# An antibody Fv on the helices of nitrogen regulatory protein P-II

The starting design is an antibody Fv modelled against a mostly helical face of nitrogen regulatory protein P-II.

Target sequence: MIQKVEAIIRTEKLDIVINNLNEINCNGITVVDVKGHGNQMGLTEKYRGNTYKIDLIPKIKLEIITEDTKVDEIIQVIRDSAYTGAIGDGKIFISEVEEVIRIRTGEKGIDAI

Starting design: VH: QVQLQESGPGLVKPSETLSLTCTVSGFSLSNNWGHWVRQAPGKGLEWLGVITSVGKTHYNTPFTSRLTISVDTSKNQFSLKLSSVTAADTAVYYCARSFFLEIDHWGQGTLVTVSS VL: EIVLTQSPDFQSVTPKEKVTITCRASQSVEVALHWYQQKPDQSPKLLIKHVSTLESGIPSRFSGSGSGTDFTLTINSLEAEDAATYYCQQRLQRPWTFGQGTKLEIK

Predicted starting complex, target first:
């Protein structure tokens, strides 16, 4: 069974997360710059005498396609590497992938990972 | 349910190779890391090295020339070989498991004495 | 290599006292610090992970705090069964290292 692991992590945790995923031969990592909505009391703007919150904070999204047998270890690596204990450490999402197709060769499933 | 058990000779002659095997159950070595840690009599814990779930090894600096850690996943075992031992290598040797970086289960330990 | 220095090396304590053990790292280990308990003639046991998170089955009289370079293990209302040697351990960078240990004896 093929799974997608998506992780939203702090931008400063990217390097340590990638390095530790390499320790378990986790390849095929896609990195996406994103912005997340959160409760960030320090991001306040004033406009025409009103106070507004700017709640979008830069984050990193990691995308990993893998076998279901490797998912638990990948989750643990990401959690331990990205953990601070503070609000804003992020989230991990797991979803099933119906099919993976290598564009160059047409290989399908596990052979295309 | 998670269990680790060290086995091997309790007495090794100086200059020979110390060889230990850790037999595991209740988890897979293909998803967990195997560690060796030792404790000389009356002393503290010393991390020797690790073999990762994908077979990569990392050794503590003083041991890089003498230590080999290996795995046999078909037997649920990982092993330690420490060459050219001296009396300073007399210790209780523990194998341990980590799920990534958290060593959470330890074997009972086995005393290895290096003596003529 | 990151050196962990514990204090004290040894402490004789009376049951029901509050006990504090410190661990100082030679450089920041962030929150990548764990505490182990080793009772006489036994294997080490994971006590606290990530500075302050109690492992399952560990009594609530144990607590941990700190970050960076300075960490503390606290035992509120010590019990006789807590007589053991306590080790801090960092796993931020290899080699993973332990503190030298703090031995607690009950009087």
């Amino acid at each position: 069974m093929i799974q997608k692991v998506e992780a939203i992590i702090r931008t400063e945790k990217l390097d340590i997360v990638i390095n530790n995923l390499n320790e378990i031969n986790c390849n095929g990592i896609t990195v996406v710059d994103v912005k997340g909505h959160g409760n960030q009391m320090g991001l306040t703007e004033k406009y025409r005498g009103n106070t507004y919150k700017i709640d979008l904070i830069p984050k990193i999204k990691l995308e990993i396609i893998t076998e279901d047998t490797k998912v638990d270890e990948i989750i643990q690596v990401i959690r331990d590497s990205a953990y601070t204990g503070a609000i804003g450490d992020g989230k991990i999402f797991i979803s099933e992938v119906e099919e993976v197709i290598r564009i160059r060769t047409g290989e399908k499933g596990i052979d295309a990972i | 349910q998670v269990q680790l058990q060290e086995s091997g000779p309790g007495l090794v002659k100086p200059s020979e190779t110390l060889s230990l095997t850790c037999t595991v159950s209740g988890f897979s070595l293909s998803n967990n890391w195997g560690h060796w840690v030792r404790q000389a009599p009356g002393k503290g814990l010393e991390w020797l090295g690790v073999i990762t779930s994908v077979g990569k090894t990392h050794y503590n600096t003083p041991f890089t020339s003498r230590l080999t850690i290996s795995v046999d996943t078909s037997k649920n075992q990982f092993s330690l070989k420490l060459s050219s031992v001296t009396a300073a290598d007399t210790a209780v040797y523990y194998c341990a498991r980590s799920f990534f970086l958290e060593i959470d289960h330890w074997g009972q330990g086995t005393l290895v004495t290096v003596s003529s | 290599e990151i050196v962990l220095t514990q204090s004290p090396d040894f402490q004789s304590v009376t049951p029901k006292e509050k006990v504090t053990i410190t661990c100082r790292a030679s450089q920041s280990v962030e929150v990548a610090l764990h505490w182990y308990q080793q009772k006489p003639d036994q294997s080490p046991k994971l006590l606290i992970k990530h500075v302050s998170t109690l492992e399952s089955g560990i009594p609530s009289r144990f607590s941990g705090s700190g970050s960076g370079t300075d960490f503390t293990l606290t035992i509120n209302s010590l019990e006789a069964e807590d007589a053991a040697t306590y080790y801090c351990q960092q796993r931020l960078q290899r080699p993973w290292t332990f503190g030298q240990g703090t031995k607690l004896e009950i009087k």

Numbering runs sequentially along each chain. Binder residues are marked VH or VL, and unmarked residues belong to the target. All structures are computer models, and all binding effects are predicted from them rather than measured.

VH W33 rests against E23 and I24, with VH V54 alongside on I24 and N25. Hydrogen bonds link VH W33 and VH S53 to E73, VH H58 to E23, and VH K56 to N25 and the backbone of N22. VH F99 covers D72, E73 and Q76, VH F100 lies against N20, Q76, V77 and D80, and VH E102 sits near D80. VL V31 and VL H50 meet Y83, while salt bridges join VL E30 to K13 and VL R94 to E23.

## The VH loops along the helix from D72 to D80

The first variant combines H to N at position 58 and F to A at position 99, both in VH, and its predicted effect is strongly unfavorable for binding. Histidine bonds to E23 and phenylalanine covers D72, E73 and Q76, whereas the variant cannot be placed reliably on the target. Either replacement could be responsible.

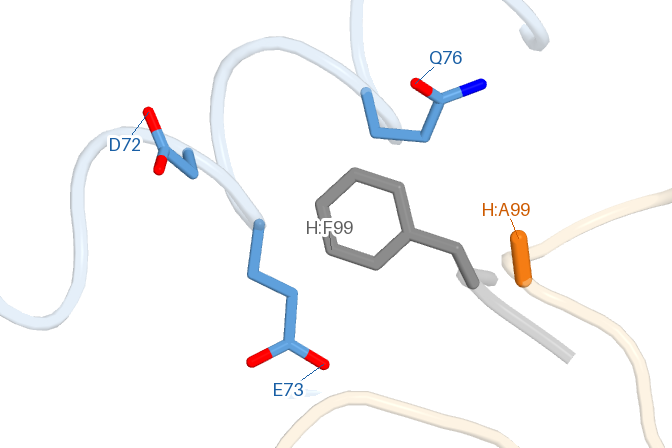
F to A at VH position 99 beside target D72, E73 and Q76, with the old side chain gray, the new one orange and target residues blue. Each close-up shows one of several predicted models, with close polar atoms joined by dashes; the description keeps to bonds found in a majority of the models.

From what the model says, S to G at position 53 of VH likely diminishes binding greatly. Glycine lacks the hydroxyl that bonds to E73, and no convincing arrangement of the complex emerges. The lost bond is a plausible cause, though glycine may also loosen the loop.

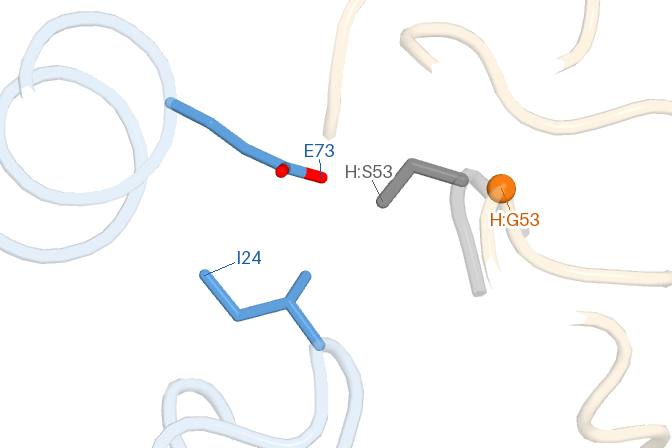
S to G at VH position 53, with target I24 and E73.

In silico, F to S at position 99 of VH should lower affinity sharply. The binding geometry becomes uncertain with this replacement alone, suggesting that a small polar side chain cannot supply the broad surface the ring lays over D72, E73 and Q76.

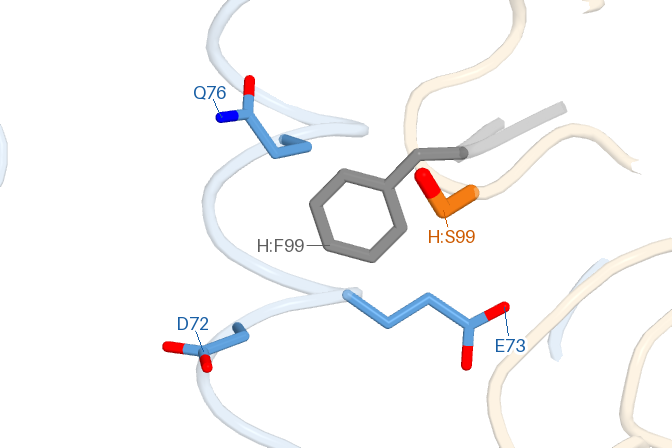
F to S at VH position 99, with target D72, E73 and Q76.

After E to I at position 102 of VH, the binder is expected to bind tighter. Glutamate holds a negative charge close to D80. Isoleucine makes no consistent contact here, and VH F99 even loses its packing against E73, so the gain probably comes from removing repulsion. This variant becomes the working design.

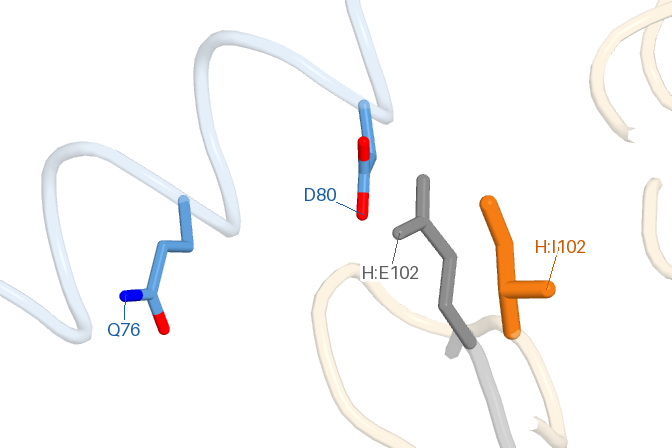
E to I at VH position 102, with target Q76 and D80.

## The VL loops at K13 and Y83

The variant with E to Y at position 30 of VL is predicted to be strongly affinity-lowering. Glutamate forms a salt bridge with K13, which neutral tyrosine cannot reproduce, and the model no longer settles on a placement. The charge pair may help to orient the Fv.

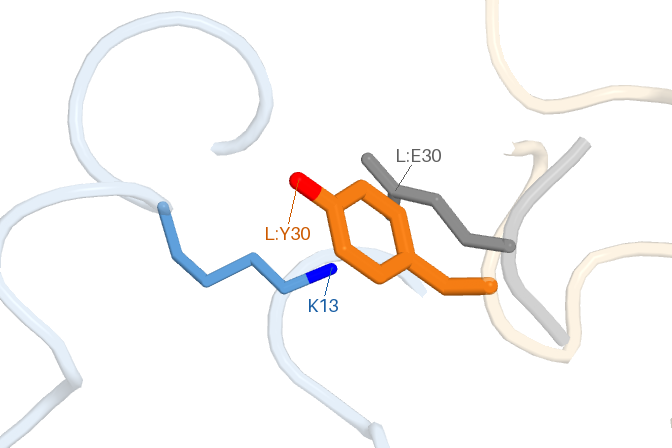
E to Y at VL position 30, with target K13.

For T to V at position 53 of VL, the computed effect is about neutral. The two similarly shaped side chains only graze Y83. VH F99 regains E73 and VL H50 picks up D80, but these contacts bring no clear benefit, and the working design keeps threonine.

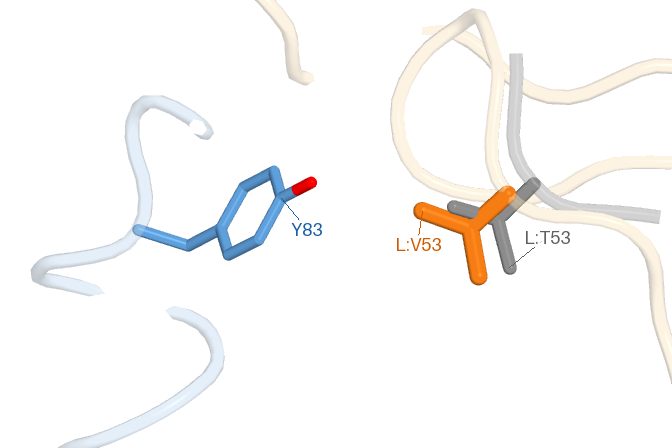
T to V at VL position 53, with target Y83.

## CDR-H2 and the CDR3 loops

According to the model, K to F at position 56 of VH with R to G at position 91 of VL likely diminishes binding severely. Lysine bonds to N25 and the N22 backbone, and arginine to the D80 backbone. Neither new residue has a side-chain donor, and no dependable complex results. The two effects cannot be separated.

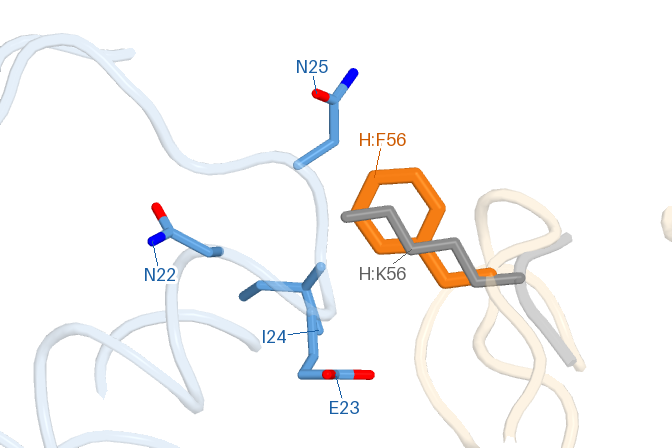
K to F at VH position 56, with target N22, E23, I24 and N25.

In silico, K to R at position 56 with F to L at position 99, both in VH, should lower affinity greatly. Charge and hydrophobic character are conserved, yet the Fv has no well-defined position. Shape may matter for the lysine's bonds to N22 and N25, for the ring's packing on Q76, or for both.

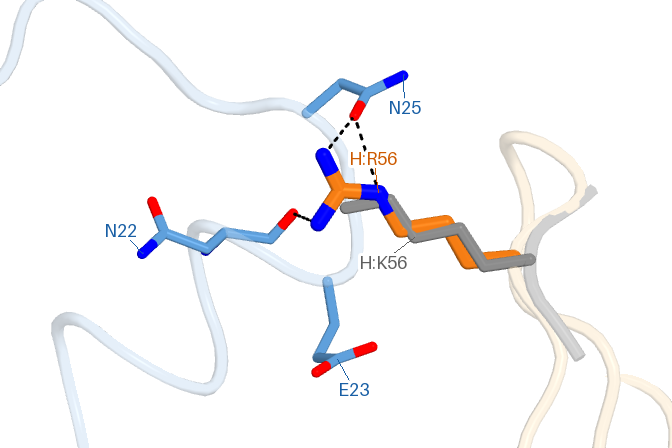
K to R at VH position 56, with target N22, E23 and N25.

After S to R at position 53 of VH and L to M at position 92 of VL, the binder is predicted to bind far more loosely. Serine bonds to E73, while leucine only brushes I16. Arginine might be too large despite a charge that complements E73, but there is no trustworthy structure to show this, and methionine may share the blame.

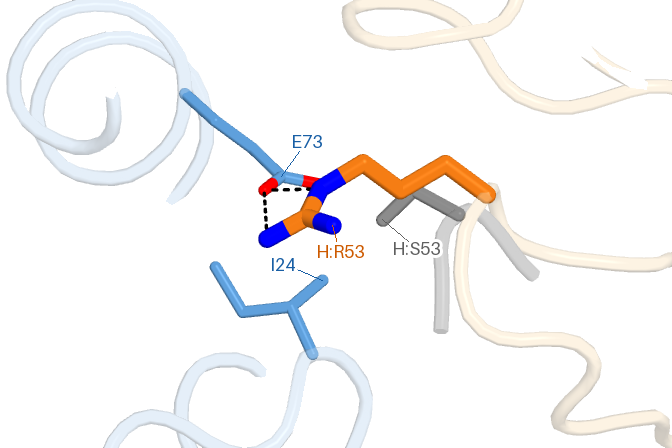
S to R at VH position 53, with target I24 and E73.

The variant pairing T to V at position 53 with R to E at position 91, both in VL, is computed to be affinity-enhancing. Valine again grazes Y83, and the contacts of VH F99 with E73 and VL H50 with D80 reappear. Since valine alone is neutral, the gain points to glutamate, at least in this pairing. Yet it gives up arginine's bond to the D80 backbone and makes no lasting contact, so the contacts do not explain the result. Both replacements enter the working design.

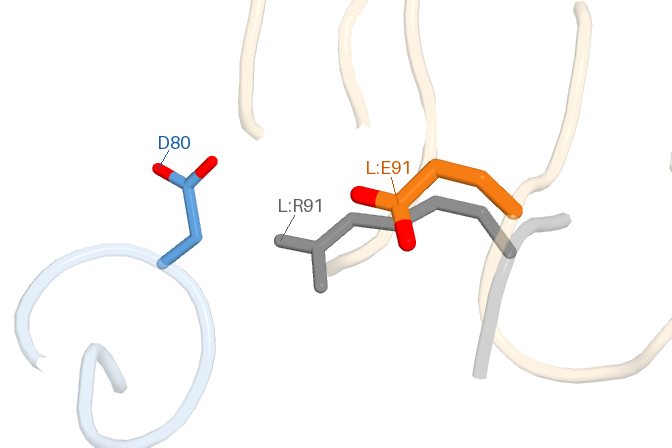
R to E at VL position 91, with target D80.

## The VH loops around N25 and E73

For V to Q at position 54 of VH, the predicted effect is unfavorable. Glutamine keeps valine's packing on I24 and N25 and adds hydrogen bonds to N25 and the I24 backbone. However, VH W33 loses I24, and VH K56 loses its bond to the N22 backbone. The new bonds apparently fail to repay the disturbance to their neighbors.

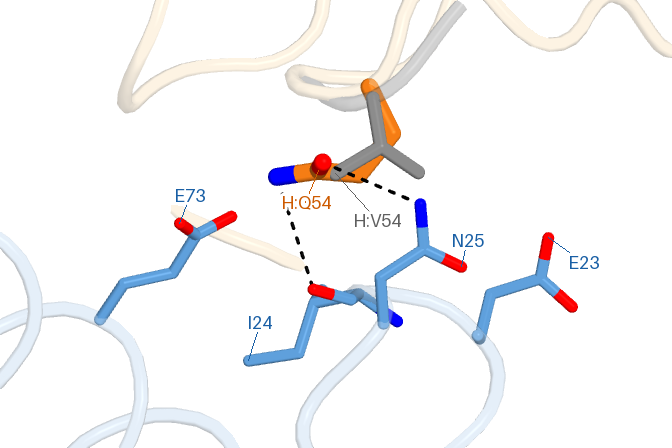
V to Q at VH position 54, with target E23, I24, N25 and E73.

From what the model says, S to G at position 30 of VH likely has little effect on binding. Either residue only skims E73, so the hydroxyl seems to contribute little. The working design is unchanged.

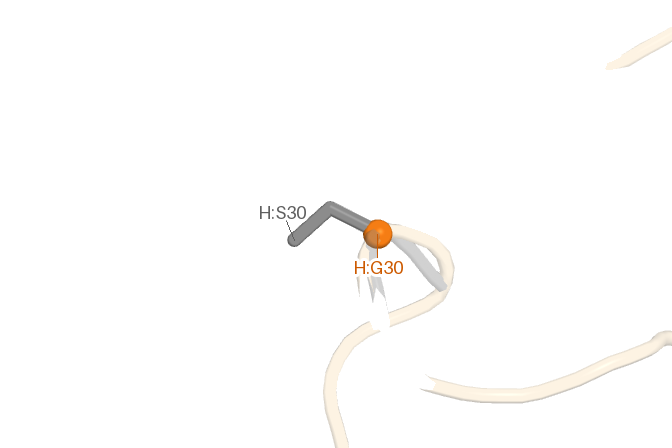
S to G at VH position 30, with no target residue close enough to be drawn.

In silico, N to H at position 31 with F to Y at position 99, both in VH, should lower affinity. Histidine, like asparagine, makes glancing contact with T69 and E73. Tyrosine keeps Q76 but loses the packing on D72 and E73. That casts suspicion on its added hydroxyl, although neither replacement is tested alone.

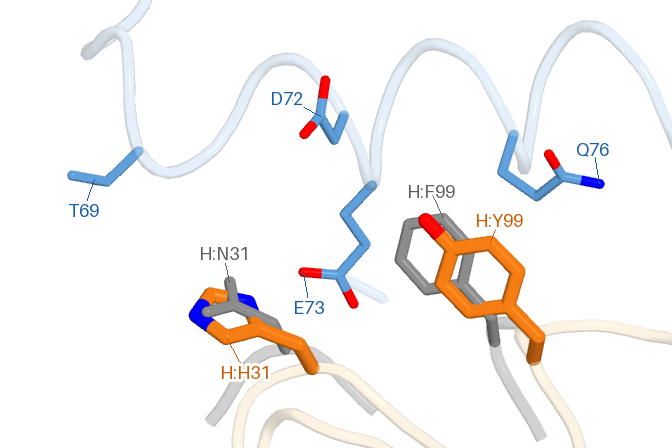
F to Y at VH position 99 and N to H at VH position 31, with target T69, D72, E73 and Q76.

After K to Q at position 56 of VH, the binder is expected to bind much more loosely. Glutamine can donate hydrogen bonds, but the model finds no secure fit once lysine's links to N22 and N25 are removed. Lysine's reach and its positive charge near the acidic E23 may both count.

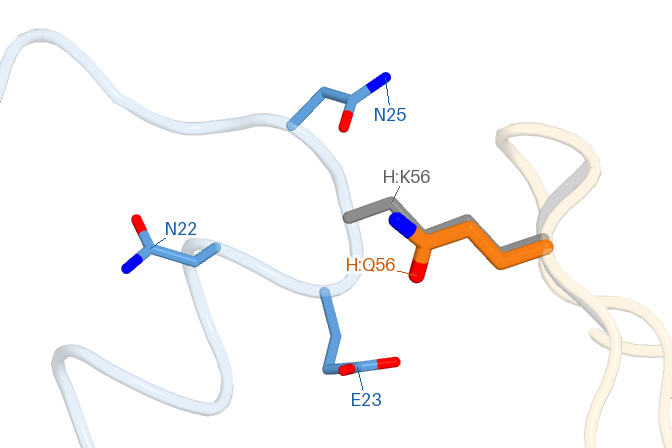
K to Q at VH position 56, with the variant laid onto the earlier design's pose beside target N22, E23 and N25.

The variant with S to H at position 53 of VH is predicted to be strongly affinity-lowering. An imidazole ring replaces the hydroxyl that bonds to E73, and the placement becomes unreliable. Taken with the glycine and arginine variants, this suggests a site that needs both small size and a hydrogen bond donor.

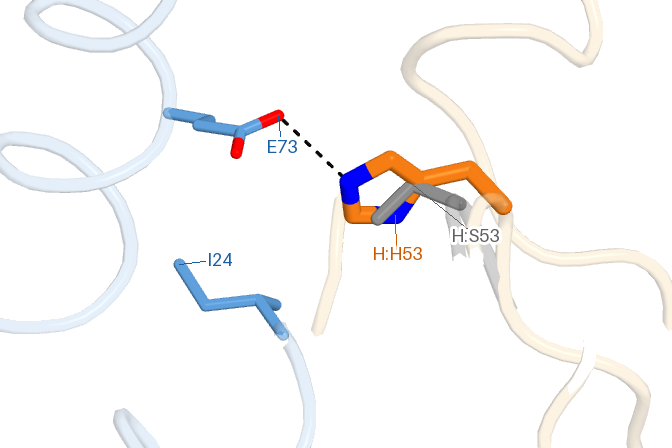
S to H at VH position 53, with target I24 and E73.

## CDR-H3 between N20 and D80, and CDR-H1 beside T69

For F to G at position 100 of VH, the computed effect is strongly favorable. Phenylalanine presses against N20, Q76, V77 and D80, whereas glycine scarcely reaches Q76, V77 and D80. Elsewhere, VH W33 regains a hydrogen bond to E73, VH T52 bonds to the E23 backbone, and VH K56 packs against E23. The ring may have been keeping the neighboring loops from seating fully, or glycine may allow a better backbone shape. The replacement joins the working design.

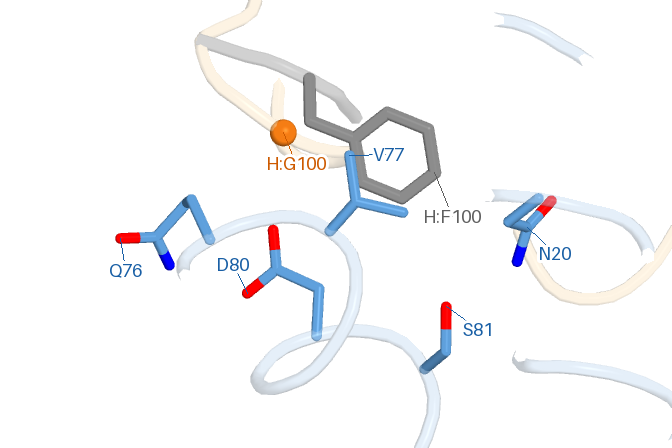
F to G at VH position 100, with target N20, Q76, V77, D80 and S81.

By the model's account, N to R at position 31 of VH likely leaves binding about the same. Asparagine now bonds to the T69 backbone, while arginine only brushes T69 and E73. That bond may be dispensable, or attraction to the acidic surface may offset its loss. Asparagine stays.

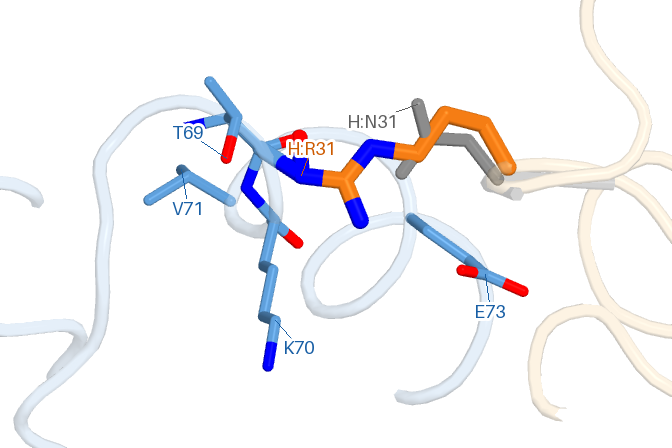
N to R at VH position 31, with target T69, K70, V71 and E73.

In silico, S to V at position 30 with L to F at position 101, both in VH, should lower affinity. Valine, like serine, hardly meets E73. Phenylalanine keeps leucine's packing on N20 and D80 and its backbone bond to D80, and adds V77. However, VH N31 trades its T69 bond for packing on E73, VH T52 loses its bond to E23, and VH H58 no longer packs there. The larger ring may shift the Fv, though its role is not isolated.

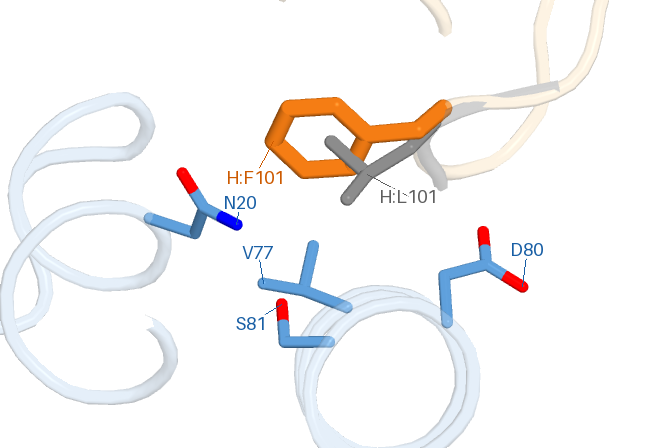
L to F at VH position 101, with target N20, V77, D80 and S81.

## The interface as a whole

The best design carries F to G at position 100 and E to I at position 102 in VH, with T to V at position 53 and R to E at position 91 in VL. It is predicted to bind far better than the start, and its interface is modelled with confidence.

Final design: VH: QVQLQESGPGLVKPSETLSLTCTVSGFSLSNNWGHWVRQAPGKGLEWLGVITSVGKTHYNTPFTSRLTISVDTSKNQFSLKLSSVTAADTAVYYCARSFGLIIDHWGQGTLVTVSS VL: EIVLTQSPDFQSVTPKEKVTITCRASQSVEVALHWYQQKPDQSPKLLIKHVSVLESGIPSRFSGSGSGTDFTLTINSLEAEDAATYYCQQELQRPWTFGQGTKLEIK

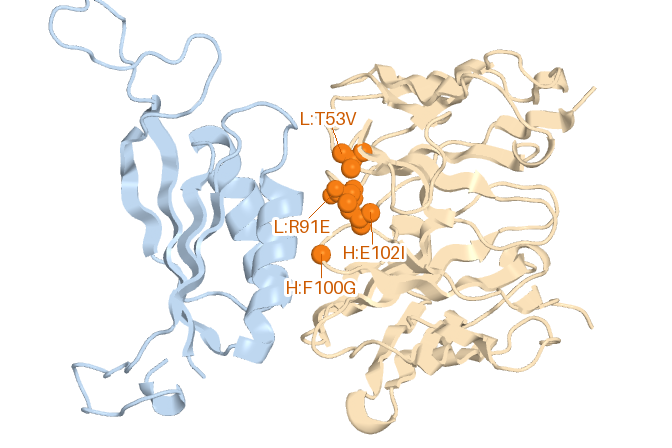
The whole final complex, with the target pale blue, the binder pale orange and side chains that differ from the start as orange spheres.

The predictions favor closely fitted polar contacts around E23, N25 and E73: a small hydroxyl at VH position 53, lysine at VH position 56 and a compact valine at VH position 54. VH W33, VH T52, VH H58 and VL R94 complete this network, though none is varied alone. On the VL side, the models favor an acidic partner for K13 at position 30, while VL V31 and VL H50 cover Y83.

In VH CDR-H3, they favor phenylalanine at position 99, glycine at 100, probably leucine at 101, and an uncharged side chain at 102, where isoleucine ends up against D80. Glutamate is preferred to arginine at VL position 91 for unclear reasons. VH positions 30 and 31 and VL position 53 tolerate the single replacements tried.

The predictions argue against a negative charge at VH position 102, a bulky ring at VH position 100, and replacements that add local contacts while displacing their neighbors from N22, E23 and I24.